Biochemist: The target is the copper chaperone CopZ from Clostridia, and the binder is a small designed protein. Here are the starting sequences.
Target: MVKVIFSVSGMSCEHCKNAVEKALNKLEGVQTVQVDLQLGEVAISYDENIVTREKLINTITETGYSVI
Starting binder: DPVLDRLFRQFLRLVRERKLSKRELRRAAVRIGGRMRQYEHREIQRFKRRLERQNGGRLSARQERELDRFAGEIFDKVSDYIEEMNAMVRNYQ

Modelled complex:
């Protein structure tokens, strides 16, 4: 298990937080997802043998938010 | 919503022109989707400030529910456009 924190711009409300969390939690290999709207951060615990960092980033950006 | 429609038509033109690689089109979808989310953010903040003026700077519980409903509605509209653009990228040759 590996932990990563992404800085993510554009998340403005609980709906945004829920969408990002939902999208990431659908991925196999993702253990925990926590979105902090005030900090603009997405913290993810995941199995690097099942899902890649690139897949996590692409999942976030496909919801319309930018990973810094 | 005319702002979202205009942004979506910009993307649609890129798809129809067939001048971009798939990777380039994906980047355009991300950029245009980001503009749609920026518009969403501005509309939510504008609506929130209007409600705050009615109460002198704080929202009542009723107003909080009204803001959440508004935010959800525009969020859903923007999400629909983004999902459509993502699908167009996936099907792009």
């Amino acid at each position: 298990m590996v932990k990563v924190i992404f800085s993510v711009s554009g998340m403005s409300c609980e709906h945004c937080k829920n969408a990002v969390e939902k999208a990431l939690n659908k991925l196999e290999g993702v253990q925990t997802v926590q979105v902090d709207l005030q900090l603009g951060e997405v913290a993810i615990s995941y199995d690097e043998n099942i899902v890649t960092r690139e897949k996590l980033i692409n999942t976030i950006t496909e919801t319309g938010y930018s990973v810094i | 919503d005319p702002v979202l429609d205009r942004l979506f038509r910009q993307f649609l033109r890129l798809v129809r022109e067939r001048k971009l690689s798939k990777r380039e089109l994906r980047r355009a979808a991300v950029r245009i989707g980001g503009r749609m989310r920026q518009y969403e953010h501005r509309e939510i903040q504008r609506f929130k400030r209007r409600l705050e003026r009615q109460n002198g700077g704080r929202l009542s519980a009723r107003q909080e529910r009204e803001l959440d409903r508004f935010a959800g509605e525009i969020f859903d509209k923007v999400s629909d456009y983004i999902e459509e653009m993502n699908a167009m990228v996936r099907n792009y040759q």
All the structures and binding outcomes we discuss come from computation; none was measured in a laboratory. The first mutant puts phenylalanine in place of Glu40 on the binder's helix 2 and proline in place of Ala71 on its helix 3. How does it fare?

Structural biologist: It scores below the starting design, which therefore remains the current lead. In the lead, Glu40 lightly touches the target's Ser12, Cys16 and Tyr65, while Ala71 just grazes His15. The mutant has no reliably modelled interface, so its new contacts can't be described. Proline fits poorly within a helix, which may contribute, but the two mutations were made together and their effects can't be separated.

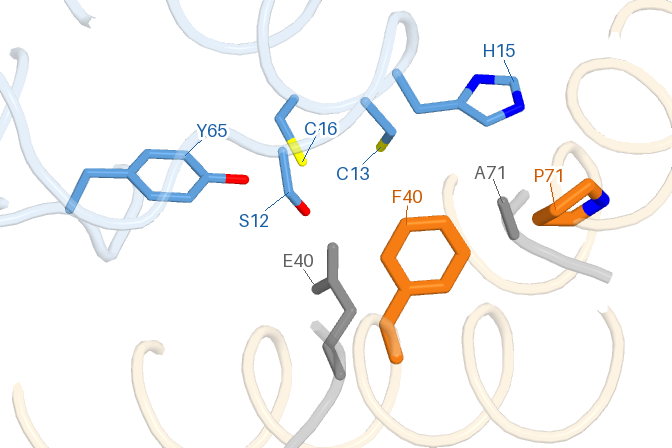
Close-up of phenylalanine in place of Glu40 and proline in place of Ala71, old side chains gray and new ones orange, with the target's Ser12, Cys13, His15, Cys16 and Tyr65 in blue. Throughout, dashed lines are the polar contacts of just the one model drawn; the description keeps to bonds found in a majority of the models.

Biochemist: Next comes a single mutation on helix 3, valine in place of Phe75. Phe75 lies against the target's His15, Cys16 and Ala19. What happens?

Structural biologist: This mutant comes out far ahead in the prediction and becomes the current lead, so Val75 is carried forward. Valine itself covers less of the target, resting mainly on His15. The gains are elsewhere in the binder: Arg26 forms a salt bridge with the target's Glu62, Val30 packs against Thr61, and Glu40 hydrogen-bonds to Tyr65. One inference is that a smaller side chain at 75 leaves room for the rest of the interface to settle into better contact.

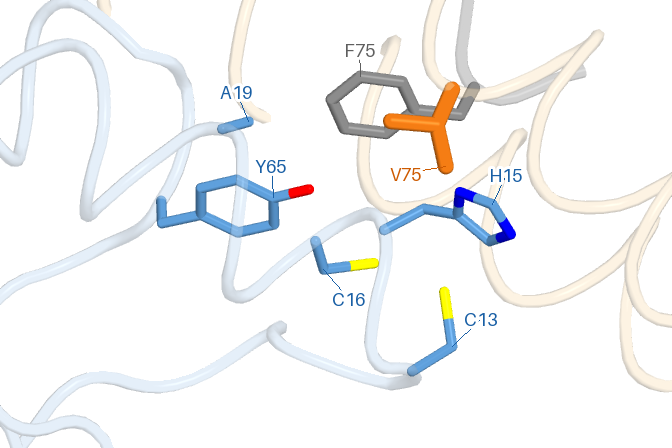
Close-up of valine in place of Phe75, with the target's Cys13, His15, Cys16, Ala19 and Tyr65.

Biochemist: Staying on helix 3, the next mutant has glutamate in place of Ala71 and histidine in place of Asn86.

Structural biologist: It ranks better than the current lead and replaces it, so Glu71 and His86 are both kept. Ala71 made only slight contact with the target's Cys13 and His15; Glu71 packs against both. Asn86 used its side chain to hydrogen-bond to the backbone of Glu62. His86 keeps that bond and also packs on Glu62. The larger side chains probably help by covering more of the target, though we can't say how much each one contributes.

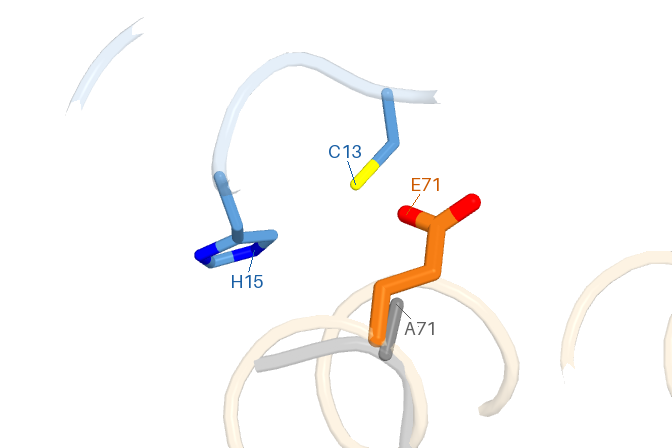
Close-up of glutamate in place of Ala71, with the target's Cys13 and His15.

Biochemist: Now a mutant that alters charge on one helix and length on another: glutamate in place of Arg26 on helix 2, and aspartate in place of Glu71 on helix 3.

Structural biologist: It ranks worse, and the current lead stays. Arg26 sits lightly against the target's Glu62, and the mutation places a second negative charge near that residue. Repulsion between like charges is a reasonable inference. Meanwhile the shorter Asp71 still packs on Cys13 but loses His15. Either change could matter, and this mutant doesn't tell us which does.

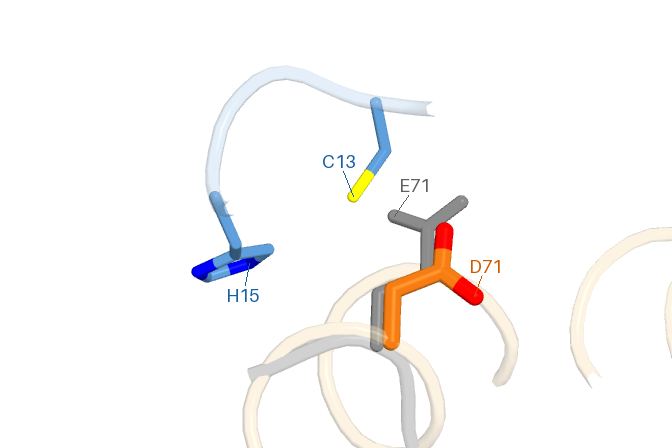
Close-up of aspartate in place of Glu71, with the target's Cys13 and His15.

Biochemist: What about leucine in place of Arg37 on helix 2, together with isoleucine in place of Val75 on helix 3?

Structural biologist: That pair is expected to reduce affinity severely, so neither mutation is kept. In the lead, the side chain of Arg37 hydrogen-bonds to the backbone of the target's Thr63 and to Tyr65, and it also packs on Gly64 and Tyr65. Val75 lies against His15 and Cys16. The model of the mutant is too uncertain to list new contacts. Still, leucine is uncharged and can't form side-chain hydrogen bonds, which may be part of the problem.

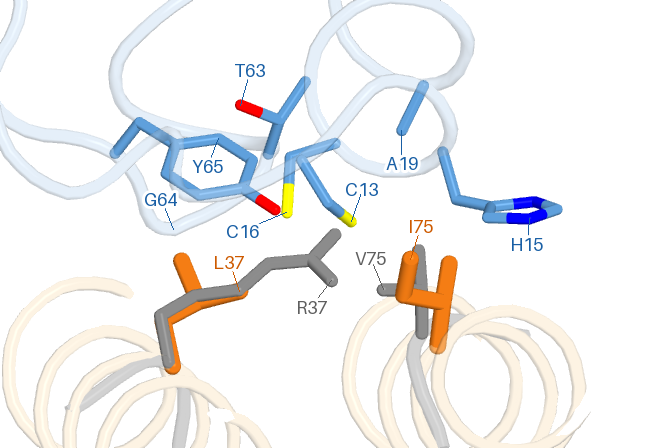
Close-up of leucine in place of Arg37 and isoleucine in place of Val75, laid onto the earlier design's pose, with the target's Cys13, His15, Cys16, Ala19, Thr63, Gly64 and Tyr65.

Biochemist: Isoleucine also features in the next mutant, this time alone and in place of Val30 on helix 2.

Structural biologist: The prediction hardly moves, and the current lead is retained. Val30 packs on the target's Thr61 and Glu62, whereas Ile30 only brushes Thr61. The contacts don't explain why that loss carries no clear penalty. The two side chains are similar in character, so the position may simply tolerate either.

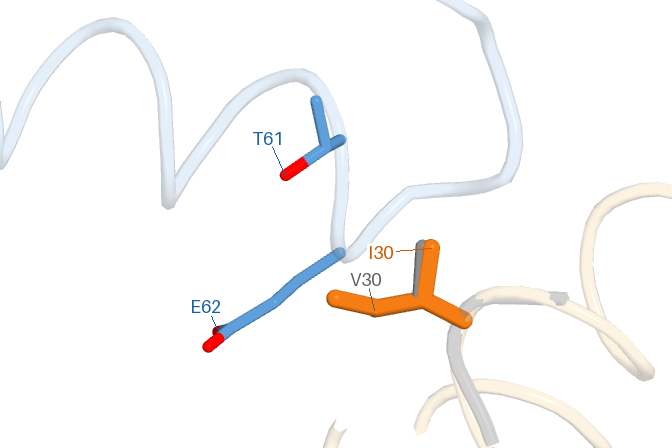
Close-up of isoleucine in place of Val30, with the target's Thr61 and Glu62.

Biochemist: Consider two larger side chains: tryptophan in place of Ile44 on helix 2 and glutamine in place of Gly72 on helix 3.

Structural biologist: The mutant falls far behind the lead, which stays as it was. Yet its contacts look richer. Ile44 only skims the target's Ser12 and Cys13, while Trp44 packs on Cys13. Gly72 lightly touches His15, while Gln72 packs on it. The binder's His41 even gains a hydrogen bond to Ser12. The contact list therefore doesn't account for the drop. Crowding from the added bulk is possible, but it remains a guess.

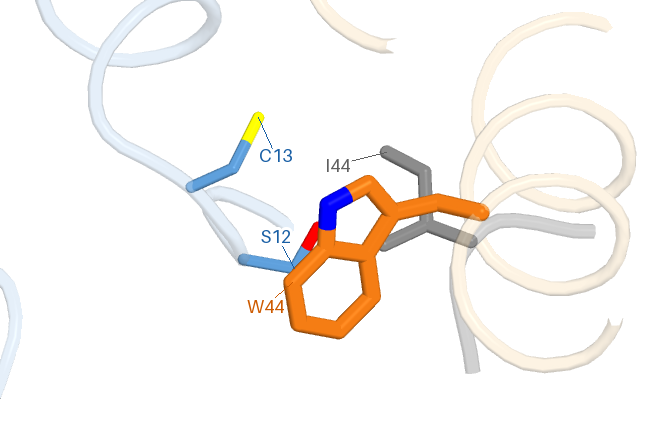
Close-up of tryptophan in place of Ile44, with the target's Ser12 and Cys13.

Biochemist: Here is a single charge reversal on helix 3, arginine in place of Asp68.

Structural biologist: It scores below the current lead, so Asp68 stays. Asp68 hydrogen-bonds to the target's His15 through both its backbone and its side chain. Arg68 keeps only slight contact with that histidine. Because this mutation was made alone, the loss belongs to it. The likely reason is that a large positive side chain suits this spot less well than a compact negative one.

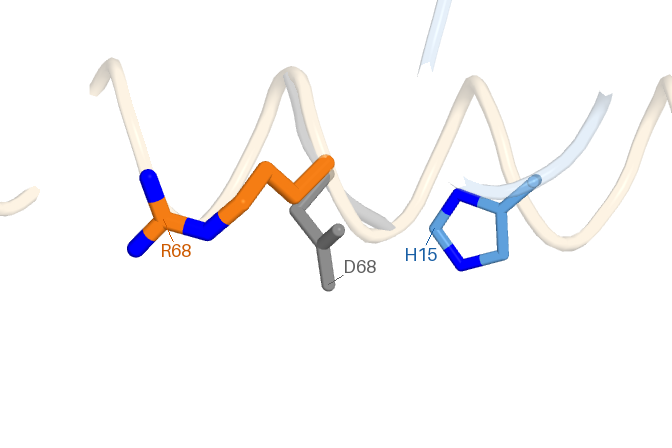
Close-up of arginine in place of Asp68, with the target's His15.

Biochemist: The next mutant returns to Arg37, with isoleucine in its place, and adds histidine in place of Ser79 on helix 3.

Structural biologist: It ranks far worse, and the lead is unchanged. Ile37 still packs on the target's Gly64 and Tyr65 but loses Arg37's hydrogen bonds to Tyr65 and the Thr63 backbone. Ser79 barely met Ala19. His79 packs on Ala19, Thr63 and Tyr65, and its side chain hydrogen-bonds to the Thr63 backbone. Elsewhere, His41 picks up contact with Gly10, including a hydrogen bond to its backbone. Against that, Glu40 loses its bond to Tyr65, Glu71 its packing on His15, and Val75 its packing on Cys16. One inference is that the new contacts don't make up for arginine's lost polar ones.

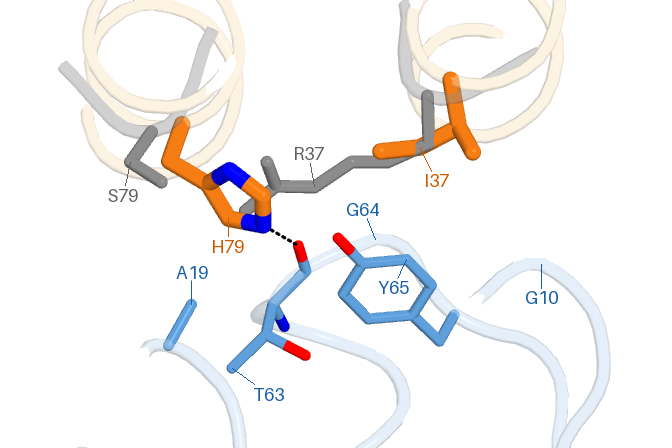
Close-up of isoleucine in place of Arg37 and histidine in place of Ser79, with the target's Gly10, Ala19, Thr63, Gly64 and Tyr65.

Biochemist: What if glutamate takes the place of His41 on helix 2, and tyrosine the place of Ile82 on helix 3?

Structural biologist: Predicted binding drops sharply, and both original residues remain. His41 packs on the target's Ser12, and Ile82 packs on Thr63. No dependable interface is modelled for the mutant, so what replaces those contacts is unknown. The mutations add a negative charge at one site and a bulkier, more polar side chain at the other. Nothing here shows which is to blame.

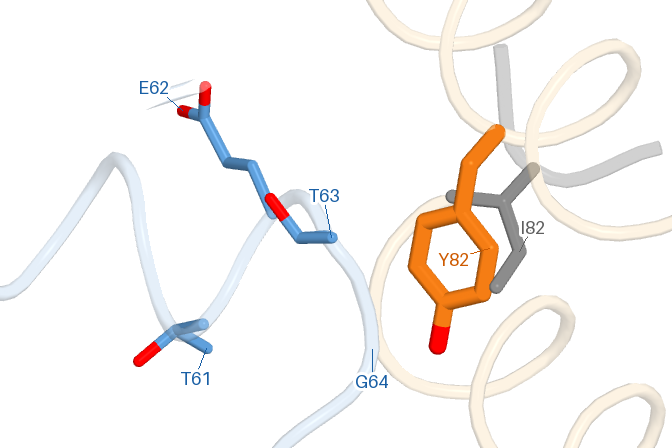
Close-up of tyrosine in place of Ile82, with the target's Thr61, Glu62, Thr63 and Gly64.

Biochemist: Two helix 3 positions change together next: alanine in place of Glu71 and histidine in place of Val75.

Structural biologist: This one comes out far behind in the prediction, leaving the lead in place. Ala71 gives up the packing on Cys13 and only lightly touches His15. His75 still packs on the target's His15 and Cys16, and its side chain adds a hydrogen bond to the His15 backbone. Glu40 loses its bond to Tyr65. The extra hydrogen bond clearly doesn't rescue the mutant. A larger, polar side chain may suit position 75 poorly, but the loss of Glu71 clouds that reading.

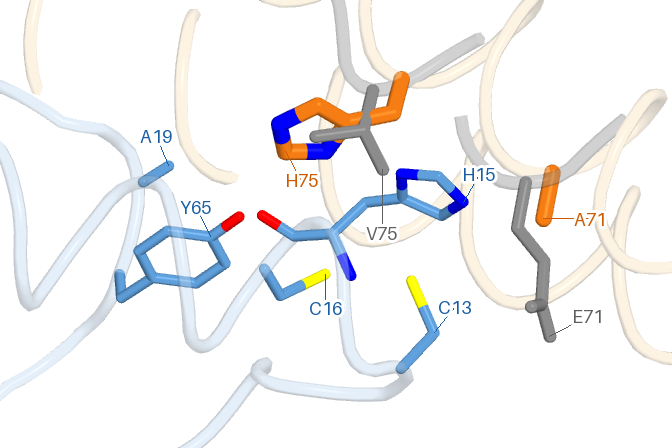
Close-up of histidine in place of Val75 and alanine in place of Glu71, with the target's Cys13, His15, Cys16, Ala19 and Tyr65.

Biochemist: Isoleucine in place of Val75 comes up again, now paired with glutamine in place of Asp68.

Structural biologist: The pair ranks far worse than the current lead, so neither is adopted. Gln68 loses both of Asp68's hydrogen bonds to His15 and retains only slight contact. Ile75 packs on His15 but no longer on Cys16. Isoleucine is only a little larger than valine, so one inference is that space at 75 is tight. Both isoleucine mutants carry a second mutation, however, so the point isn't settled.

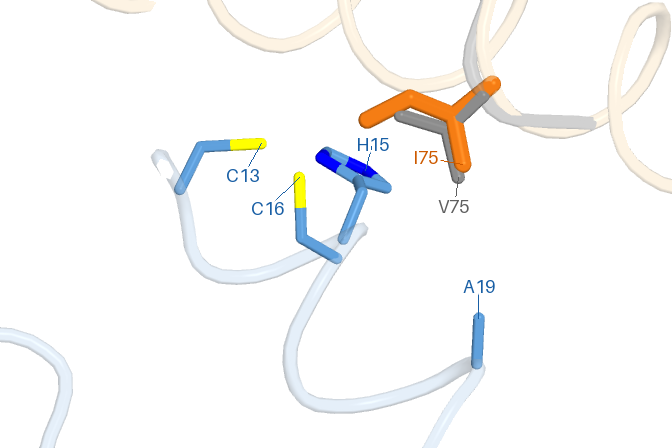
Close-up of isoleucine in place of Val75, with the target's Cys13, His15, Cys16 and Ala19.

Biochemist: Now two smaller side chains, aspartate in place of Glu40 and serine in place of Asp68.

Structural biologist: The mutant is roughly level with the lead, which is kept. That is surprising from the contacts: Asp40 has no lasting hold on the target where Glu40 bonded to Tyr65, and Ser68 just grazes His15 without Asp68's hydrogen bonds. The contacts don't explain the even result. It does suggest that losing those bonds isn't enough by itself to account for the poor showing of Arg68, unless one mutation here offsets the other.

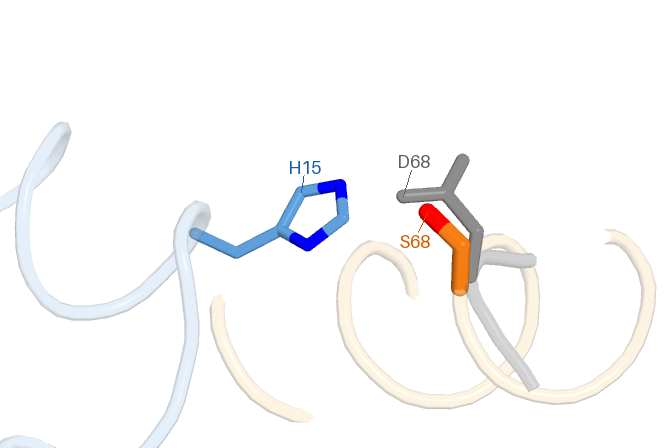
Close-up of serine in place of Asp68, with the target's His15.

Biochemist: Arg37 is changed once more, this time on its own, to phenylalanine.

Structural biologist: It is expected to reduce affinity by a wide margin, so Arg37 remains. With no second mutation, the loss can be assigned to this position. The mutant's own contacts aren't reliably modelled. Arg37 bonds to Tyr65 and the Thr63 backbone, and phenylalanine can't replace those side-chain hydrogen bonds or the positive charge. That inference also fits the leucine and isoleucine mutants.

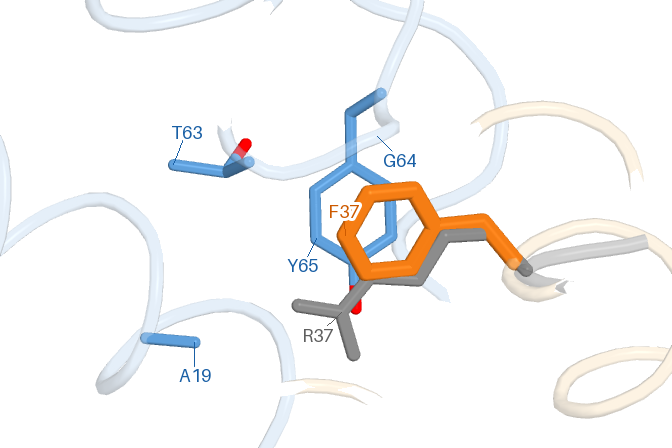
Close-up of phenylalanine in place of Arg37, laid onto the earlier design's pose, with the target's Ala19, Thr63, Gly64 and Tyr65.

Biochemist: Two neighboring glycines on helix 2 are next, with alanine in place of Gly33 and histidine in place of Gly34.

Structural biologist: The mutant scores above the current lead and takes over, carrying Ala33 and His34 forward. Both glycines only grazed the target's Gly64. Ala33 adds a light touch on Glu62. His34 does more, its side chain hydrogen-bonding to the Gly64 backbone and to Ser66. A polar side chain where there was none is a plausible source of the gain, although alanine's share is unknown.

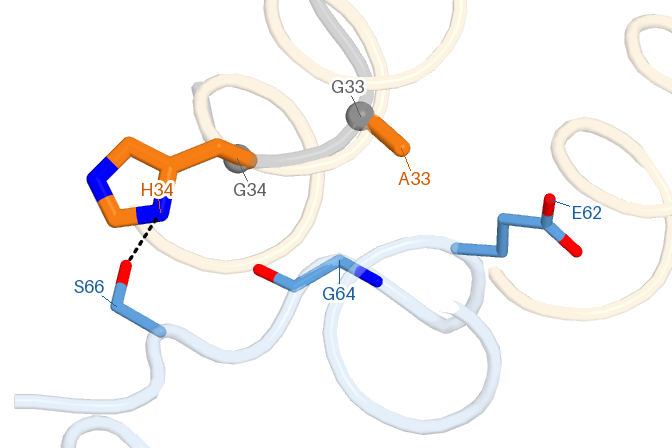
Close-up of histidine in place of Gly34 and alanine in place of Gly33, with the target's Glu62, Gly64 and Ser66.

Biochemist: From that lead, isoleucine goes in place of Glu40 and valine in place of Ile44, both on helix 2.

Structural biologist: The mutant ranks far worse and the lead holds. Ile40 and Val44 have no lasting contact with the target, so Glu40's bond to Tyr65 and Ile44's light touches on Ser12 and Cys13 are gone. His34 also loses its bond to Ser66. Asp68 gains packing on His15, and the binder's Glu83 forms a salt bridge with the target's Lys26, but neither compensates. Asp40 lost the Tyr65 bond without a clear penalty, so the missing negative charge may matter more than the bond itself.

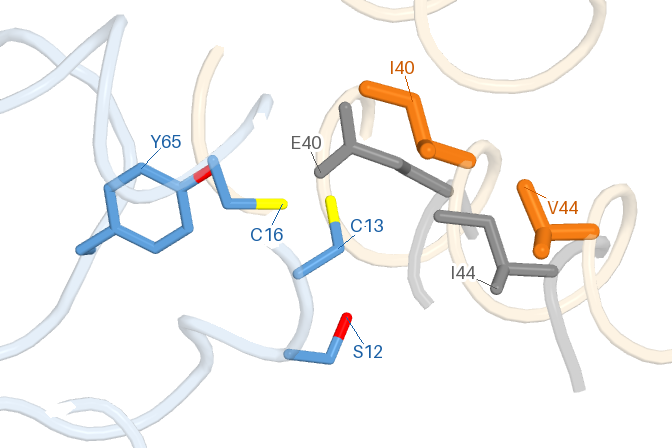
Close-up of isoleucine in place of Glu40 and valine in place of Ile44, with the target's Ser12, Cys13, Cys16 and Tyr65.

Biochemist: And phenylalanine in place of Ala33, combined with aspartate in place of Glu71?

Structural biologist: It ranks worse, so Ala33 and Glu71 stay. Phe33 packs on the target's Glu62, Arg37 gains a hydrogen bond to Tyr65, and Asp68 packs on His15. On the other side, Asp71 keeps Cys13 but loses His15, and Val30 loses its packing on Thr61. Aspartate's shorter reach is one possible reason, consistent with its earlier appearance at 71, but both times it had a partner.

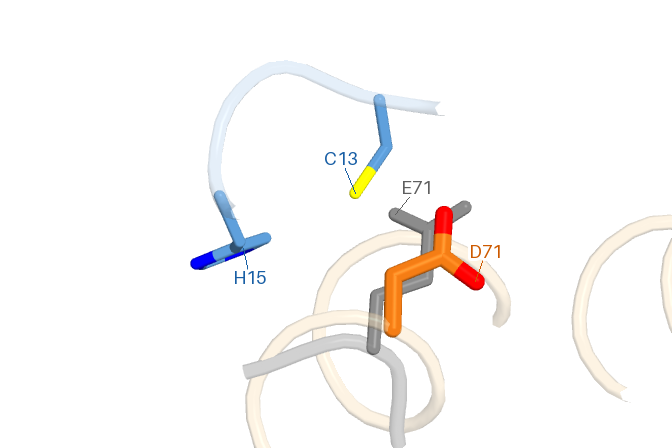
Close-up of aspartate in place of Glu71, with the target's Cys13 and His15.

Biochemist: Which design finishes as the best, and what does it contain?

Structural biologist: The best is the mutant that introduced Ala33 and His34. It also carries Glu71, Val75 and His86, and it ranks far better than the starting design, with a confidently modelled interface.
Final binder: DPVLDRLFRQFLRLVRERKLSKRELRRAAVRIAHRMRQYEHREIQRFKRRLERQNGGRLSARQERELDRFEGEIVDKVSDYIEEMHAMVRNYQ

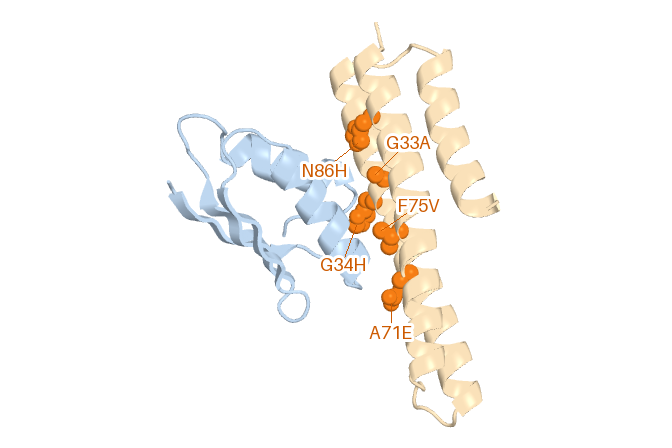
The whole final complex, target pale blue and binder pale orange, with the side chains that differ from the start shown as orange spheres.

Biochemist: So what does this target want from a binder?

Structural biologist: The predictions favor a polar grip on the loop from Thr63 to Ser66. Arg37 is the clearest requirement: keep its positive, hydrogen-bonding side chain and avoid hydrophobic replacements. His34 adds polar contacts to Gly64 and Ser66. Glu40 faces Tyr65, where a negative side chain seems preferable to a hydrophobic one, though the hydrophobic versions were tested only in pairs.

Around His15, the predictions favor a compact side chain at 75. Valine far outranks phenylalanine there, and isoleucine and histidine appear only in poorly ranked pairs. Glutamate at 71 reaches both Cys13 and His15, and shortening it looks unhelpful, again with the doubt that comes from pairs. At 68, keep aspartate and avoid arginine; serine may be tolerated.

Near Glu62, His86 combines a hydrogen bond with packing, and adding negative charge at 26 looks risky. Val30 can become isoleucine with little change. His41 on Ser12 and Ile82 on Thr63 are best left alone, since changing them together is predicted to be very costly. Above all, more contact doesn't guarantee a better prediction: bulk at 44 and 72 added contacts, and that mutant still ranked far worse.